# Shaping a minibinder against cobalt-precorrin-6x reductase

A surface that mixes flexible, glycine-rich loops with charged side chains is awkward to bind, because polar groups that give up water need well-placed partners in return. Such a site on cobalt-precorrin-6x reductase from *Lentilactobacillus* was the target of a 90-residue minibinder. All structures and binding effects described here came from computation, not experiment.

Target sequence, possibly a single domain: MMEASLTEDVPYIRYEREEIPEQGQFLKVVKSIEDAIKLLEDNQDQVYLSTGSKTAPDFASVLGVERLHVRVLPTTNVLEKLTDAGFQANQIDALQGPFTTALNMELFKRSGAQVVITKASGTQGGVQEKIAACEQLGILCIVVERPQLNYPVVCSDVHSLLER

Starting binder: HSVELEEGKRAYEVTIEGIKFEAIIEKEKDGAFVEIWAFPKKGDPDYVSYELSVKKNGKVEIDDMDDYANEKRVLRLAKELAKELFKLMQ

A model of the two together, with the target as the first chain:
Amino acid sequence: MMEASLTEDVPYIRYEREEIPEQGQFLKVVKSIEDAIKLLEDNQDQVYLSTGSKTAPDFASVLGVERLHVRVLPTTNVLEKLTDAGFQANQIDALQGPFTTALNMELFKRSGAQVVITKASGTQGGVQEKIAACEQLGILCIVVERPQLNYPVVCSDVHSLLER
Amino acid sequence: HSVELEEGKRAYEVTIEGIKFEAIIEKEKDGAFVEIWAFPKKGDPDYVSYELSVKKNGKVEIDDMDDYANEKRVLRLAKELAKELFKLMQ
């Protein structure tokens, strides 16, 4: 898997104001975790999850835990949640960021990942580094969009929450 | 301000110290789970995000955060917001 040649074959990902990447050969954008799971049900790809400890059990319950590798924060409660869901030690990268493109590439490669699932982010969420890593490795990156909060605009009480 | 999204789940939009926060809080058996998006620059759609668990004793644990998010002020405010939203939910 050669980084330079794969980069030339993939449409570059660019967005002006948000971390909502354009789709291409190695990139898909979906609206929800459920939609990401649906894409994976039709195959047996090895999956690298970078969607947080809350959602990893959902993937495991539908897809089977054995095809998953997960990256999470290295805290006691997070690790307990994952082991309760059936993840084994060799399926867990318990690491705190930041993660460069190169570090992501080595972690994804070591896990045998054929697809990476991540969440959309702003500039500090690291989504661009994960997309670039996947592009260079020639594996699919699925980005889950941020939930849309569509409700009537009402002024929020900022000071009362903090003035206590 | 808040909106009930479904049973046990509410969405909030709050501005604290000039920073807009959007949050979704979900009731759990032993506390609450809170997703938070902070927009630290006024008028800028760029954001940092956190996933937090608030326990019944008020302890706030970080379940996930953006890879490069390291600003102490924003994280502190996010934790305080999560605690206050949990109190309001009860």

Each candidate was built from, and compared with, the current lead, initially the starting binder. Mutations always refer to the binder.

## Loops facing the target's Thr123 and Gln124

The first candidate carried serine in place of Asp46, which hydrogen-bonded to both the side chain and backbone of target Thr123. Once this mutation was made, the predicted interaction was undermined. Serine only grazed Thr123 and the binder shifted, suggesting that the longer carboxylate had anchored this loop.

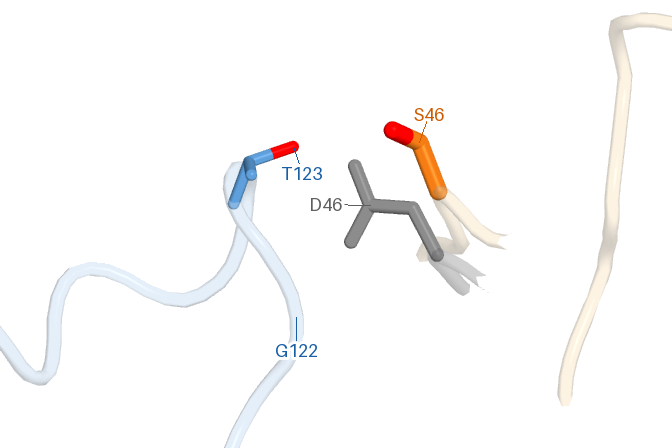
Serine in place of Asp46 near target Gly122 and Thr123, with the old side chain gray, the new one orange and the target blue. Dashes in these pictures mark polar contacts in a single prediction; the discussion ignores those that don't recur across predictions.

Next came glutamine in place of Tyr68, which lay against target Pro98, Gln124, Gly126 and Glu129 and hydrogen-bonded to the Phe99 backbone. Compared with the current lead, it produced roughly equivalent predicted binding. Glutamine kept the Pro98 contact and a backbone-to-backbone hydrogen bond with Gln124, so the ring appeared dispensable.

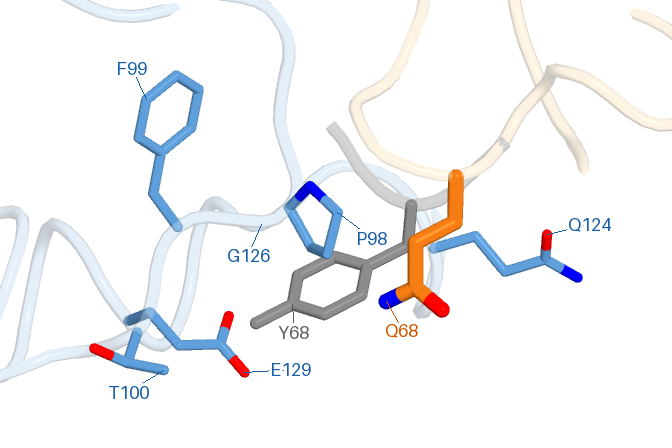
Glutamine in place of Tyr68, with target Pro98, Phe99, Gln124 and Glu129.

Asparagine in place of that same Tyr68 was combined with tyrosine in place of Val14, which brushed target Val158. With both present, the modelled hold stayed about the same. The binder shifted and Tyr14 found no stable partner, but Asn68 retained the contacts glutamine had, again suggesting that the backbone mattered most there.

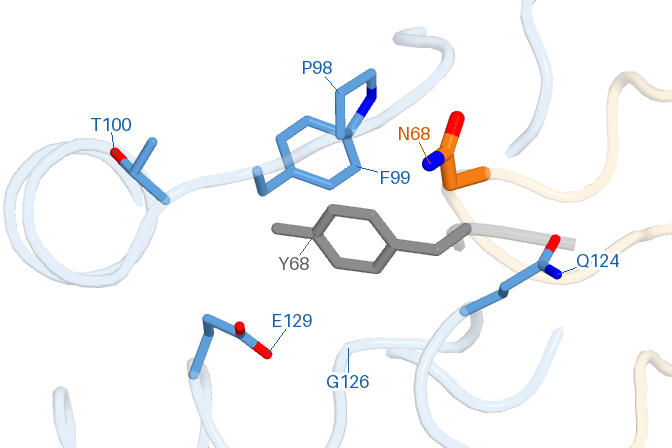
Asparagine in place of Tyr68, with target Pro98, Phe99, Gln124 and Glu129.

## The binder's N-terminus and fifth-strand region

Leucine in place of Val3 altered a contact with target Tyr151. The mutation improved predicted affinity, and this candidate became the lead. Leucine itself made no lasting contact, but binder Ala11 and Tyr12 settled against target Pro152 and Val153, with a backbone hydrogen bond from Ala11 to Val153. The benefit was probably indirect, through this strand pairing.

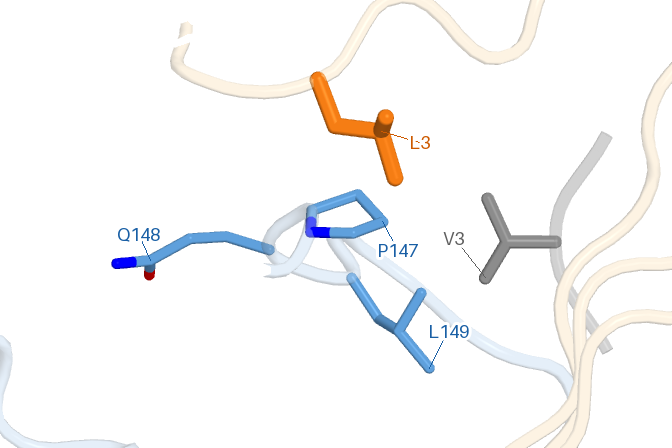
Leucine in place of Val3 near target Pro147, Gln148 and Leu149, with the old binder overlaid on the new pose.

The following candidate had glutamine in place of His1, which skimmed target Gln148 and Asn150, and glutamate in place of Asp67, which rested on target Phe99, Gly125 and Gly126. Computed binding strength seemed higher than for the lead, and both mutations were carried forward. Gln1 had no stable contact. Glu67 formed salt bridges with target Arg71 and Lys130, which aspartate had made in the starting model but not in the lead, and hydrogen-bonded to the Phe99 and Gln124 backbones. Its extra methylene plausibly eased that reach, although neither mutation was tested alone.

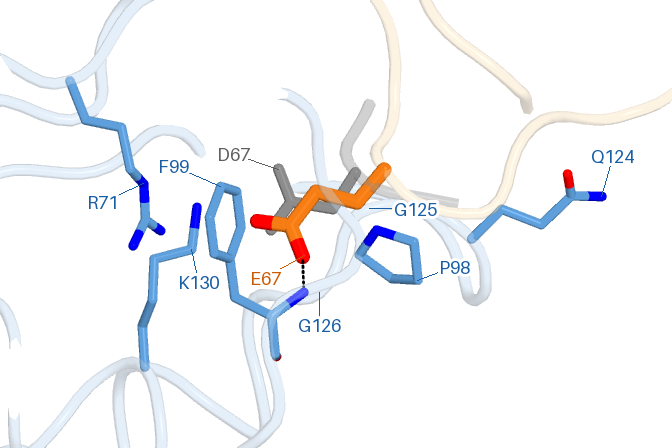
Glutamate in place of Asp67, with target Arg71, Phe99, Gln124 and Lys130.

Serine in place of the unengaged Gln1 was paired with leucine in place of Glu61, which grazed target Asn77. Once these were made, the predicted interaction was essentially preserved. Ser1 stayed free, while Leu61 leaned on Asn77 and binder Lys55 lost its hydrogen bond there, possibly an even trade.

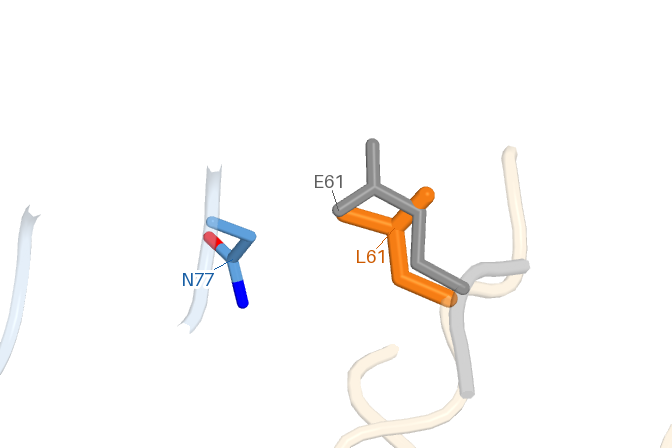
Leucine in place of Glu61, beside target Asn77.

## The central loops and the first strand

Isoleucine in place of Tyr47 removed a ring lying against target Ser121, Gly122 and Arg146. Compared with the lead, it produced looser predicted binding. Isoleucine only brushed target Gln124 and Arg146, probably because a short, branched side chain could not cover the flat backbone surface as a ring did.

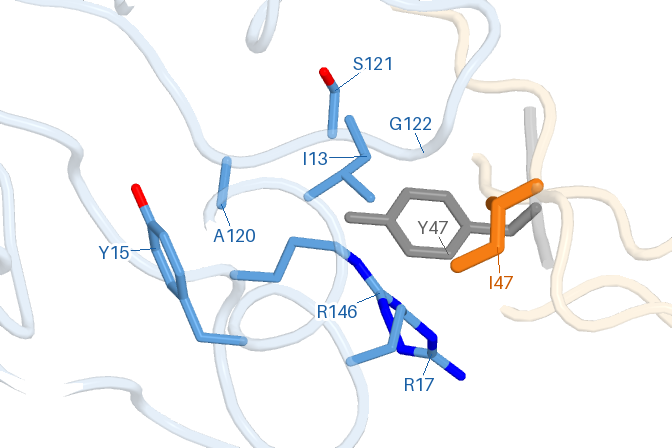
Isoleucine in place of Tyr47, with target Ser121, Gly122 and Arg146.

Another candidate had leucine in place of Ala11 and aspartate in place of Glu13. Both original residues touched target Pro152 and hydrogen-bonded, backbone to backbone, with Val153. With the pair present, the modelled hold loosened. Those bonds vanished, and Leu11 met target Leu149 instead. Bulk at position 11 or aspartate's poor strand propensity could each have disrupted the pairing.

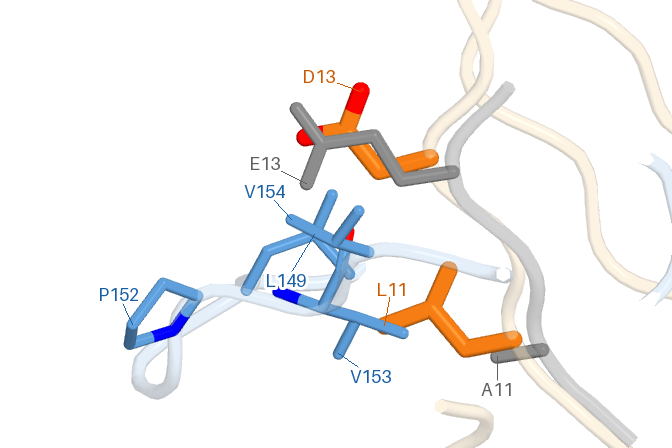
Leucine in place of Ala11 and aspartate in place of Glu13, with target Leu149, Pro152 and Val153.

Tyrosine in place of Phe33, which rested on target Lys54, accompanied methionine in place of Asp46, the partner of target Thr123. Together they greatly weakened predicted affinity. Tyr33 kept its contact, but Met46 made no hydrogen bonds to Thr123, the binder shifted, and its Glu67 lost the bridge to target Lys130. The earlier serine result made position 46 the likelier cause, without clearing Tyr33.

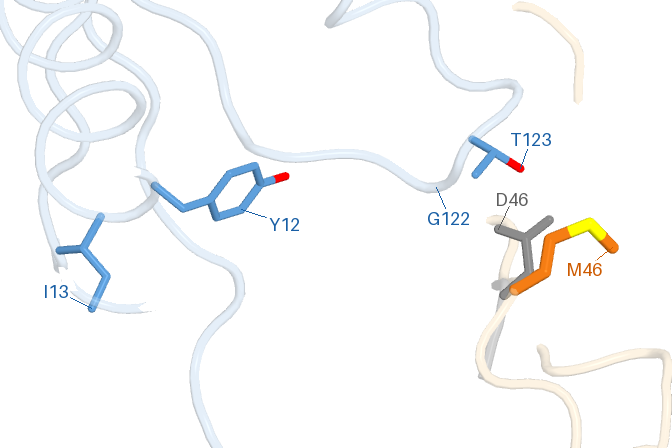
Methionine in place of Asp46, with target Gly122 and Thr123.

Serine in place of Gln1, which had no regular partner, was then tested alone. Computed binding strength seemed level with the lead. Serine merely skimmed target Gln148, consistent with a terminus that contributed little.

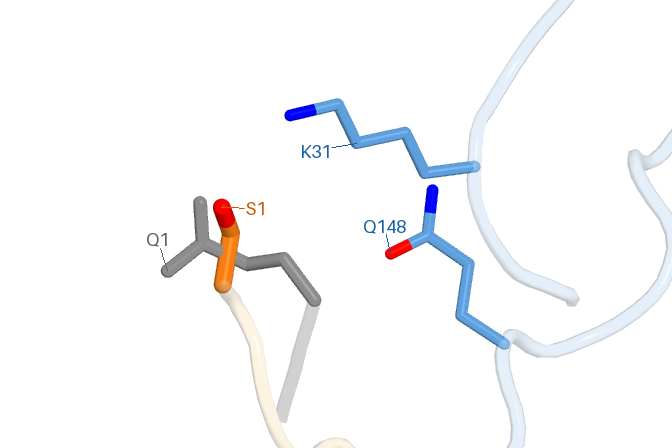
Serine in place of Gln1, near target Lys31 and Gln148.

Phenylalanine in place of Leu5, also without a partner, came with methionine in place of Asp66, which lay on target Gln124 and Gly125. Once both were made, the predicted interaction was severely undermined. Phe5 remained unengaged, Met66 moved toward target Ser121, and binder Glu67 lost its backbone bond to Gln124. Aspartate may have held this loop in shape, though the two mutations were not separated.

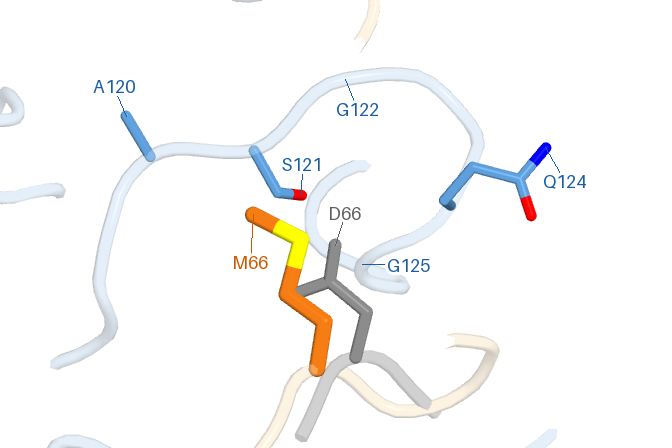
Methionine in place of Asp66, with target Ser121, Gln124 and Gly125.

## Around the rim of the interface

Leucine in place of Met65 changed a glancing contact with target Leu73. Compared with the lead, it produced about equivalent predicted binding. Leucine sat more fully against Leu73, but this small hydrophobic gain apparently counted for little.

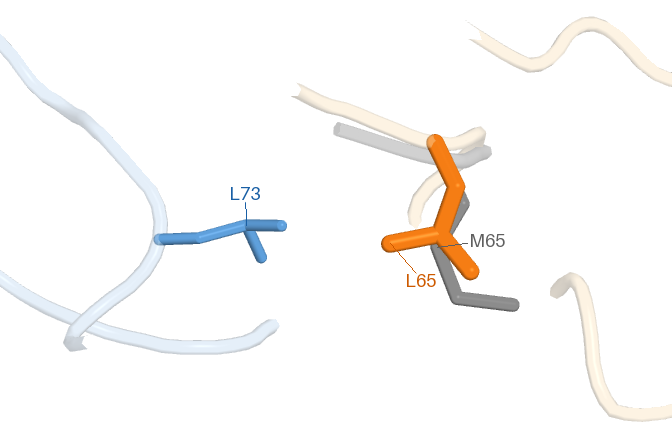
Leucine in place of Met65, beside target Leu73.

Lysine in place of Glu80 reversed a helix charge that had no stable target partner. With it present, the modelled hold was much the same. Lysine only grazed target Val158, so charge seemed unimportant here.

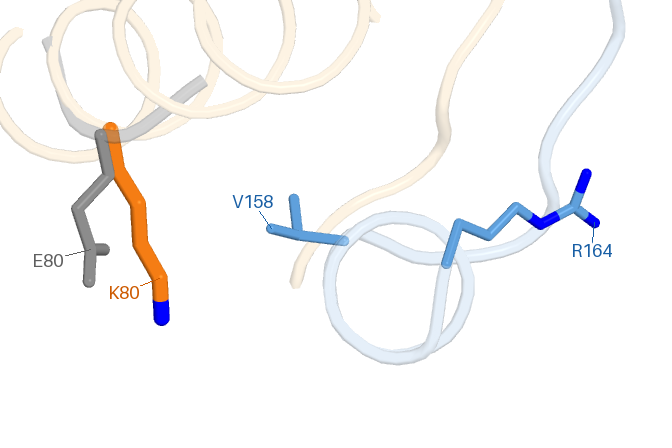
Lysine in place of Glu80, near target Val158 and Arg164.

Methionine in place of Glu71 replaced a loop residue that lightly touched target Gln124. It weakened predicted affinity. Methionine found no partner, and binder Asp66 and Glu67 both lost contacts with Gln124, suggesting that Glu71 had supported the neighbouring loop indirectly.

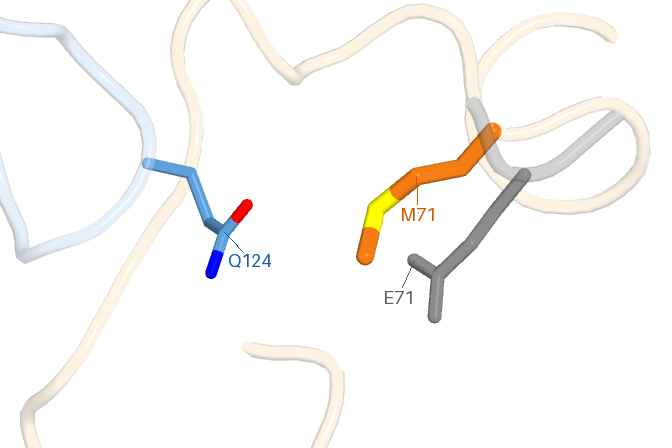
Methionine in place of Glu71, near target Gln124.

Phenylalanine in place of Leu3 enlarged a residue that, in the current lead, touched target Tyr151. Computed binding strength seemed about level. The ring made no lasting contact, implying that direct packing here was not essential.

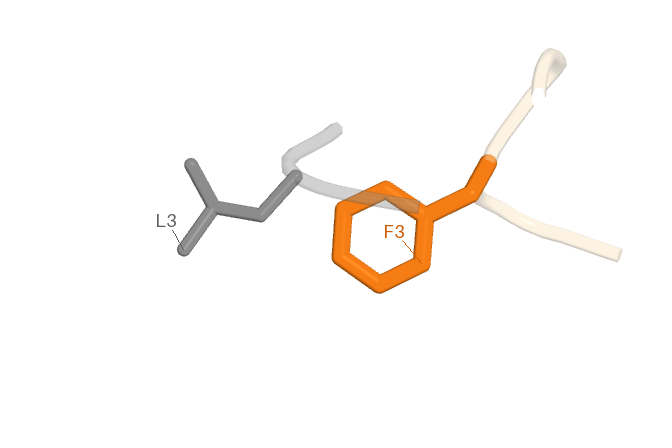
Phenylalanine in place of Leu3, with the old binder overlaid on the new pose and no target residue near enough to draw.

## The binder's sheet and its connecting loops

Aspartate in place of Glu28 shortened a side chain that formed a salt bridge with target Lys54. Once it was made, the predicted interaction was weakened. Aspartate kept the charge but lost the bridge, presumably for lack of reach, and binder Glu35 also parted from target Lys119.

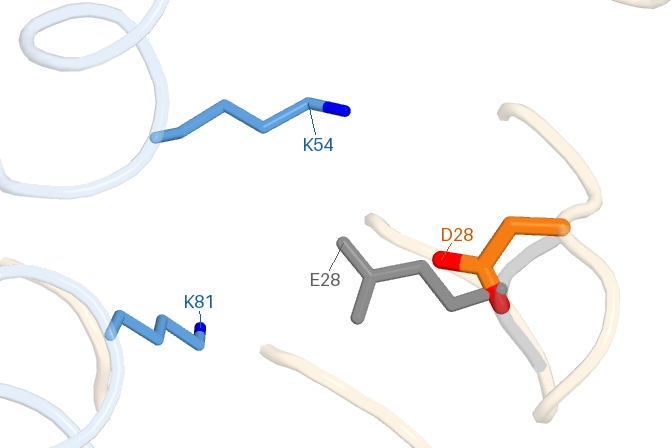
Aspartate in place of Glu28, with target Lys54 and Lys81.

Tryptophan in place of Ile16 added bulk where the lead had no stable contact. It produced roughly equivalent predicted binding. Tryptophan reached target Val158 while binder Val14 left target Cys155, perhaps cancelling the gain.

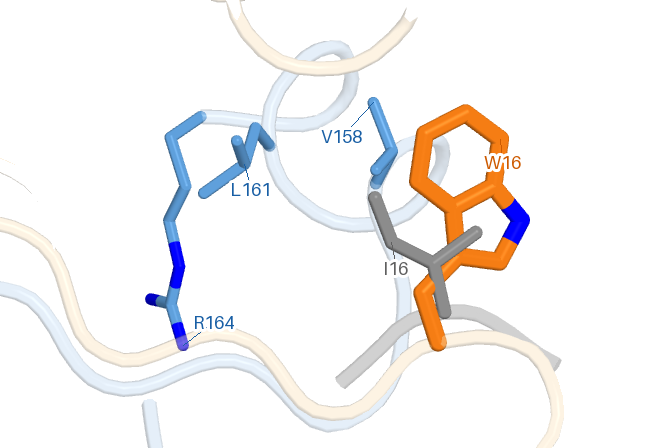
Tryptophan in place of Ile16, with target Val158, Leu161 and Arg164.

Glutamine in place of Glu26, another salt-bridge partner of target Lys54, was combined with methionine in place of the unengaged Pro45. With both present, the modelled hold loosened. Neither new residue engaged the target. The lost charge was a plausible cause, but so was lost rigidity beside binder Asp46.

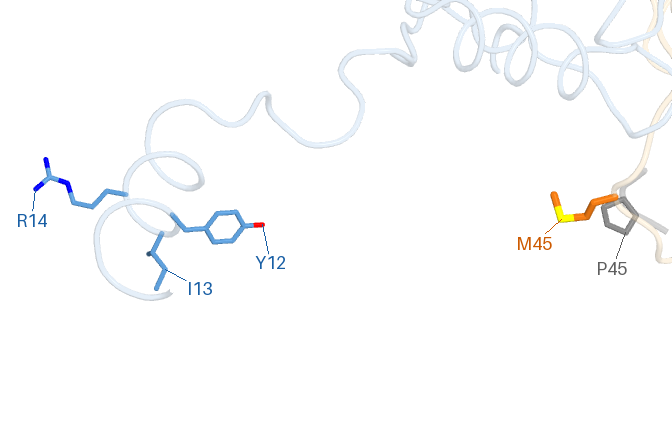
Methionine in place of Pro45, near target Tyr12, Ile13 and Arg14.

## What the target asks of a binder

The best design carried glutamine in place of His1, leucine in place of Val3 and glutamate in place of Asp67. It was predicted to bind far better than the starting binder.

Final binder: QSLELEEGKRAYEVTIEGIKFEAIIEKEKDGAFVEIWAFPKKGDPDYVSYELSVKKNGKVEIDDMDEYANEKRVLRLAKELAKELFKLMQ

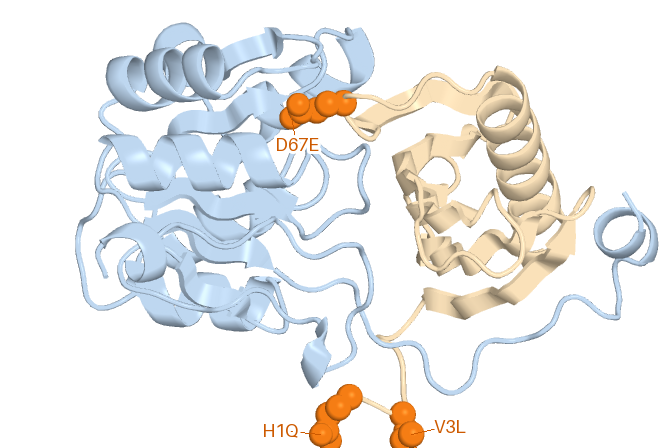
The final complex, with the target pale blue, the binder pale orange and the mutated side chains as orange spheres.

The predictions favored precise polar contacts around the target's glycine-rich loop: binder Asp46 hydrogen-bonding to Thr123, the Tyr47 ring covering Ser121 and Gly122, and Glu67 reaching Arg71 and Lys130, probably supported by binder Asp66 and Glu71. They also favored a long acidic side chain at binder position 28, and possibly 26, facing target Lys54. Binder residues 11 to 13 did best paired with target Val153, an arrangement that appeared with Leu3.

Binder positions 1, 16, 61, 65, 68 and 80 tolerated the substitutions tried, and added hydrophobic contact at the rim brought no clear predicted gain. The models argued against shortening side chains that had to reach a partner, disturbing the strand pairing, or exchanging the acidic loop residues for methionine.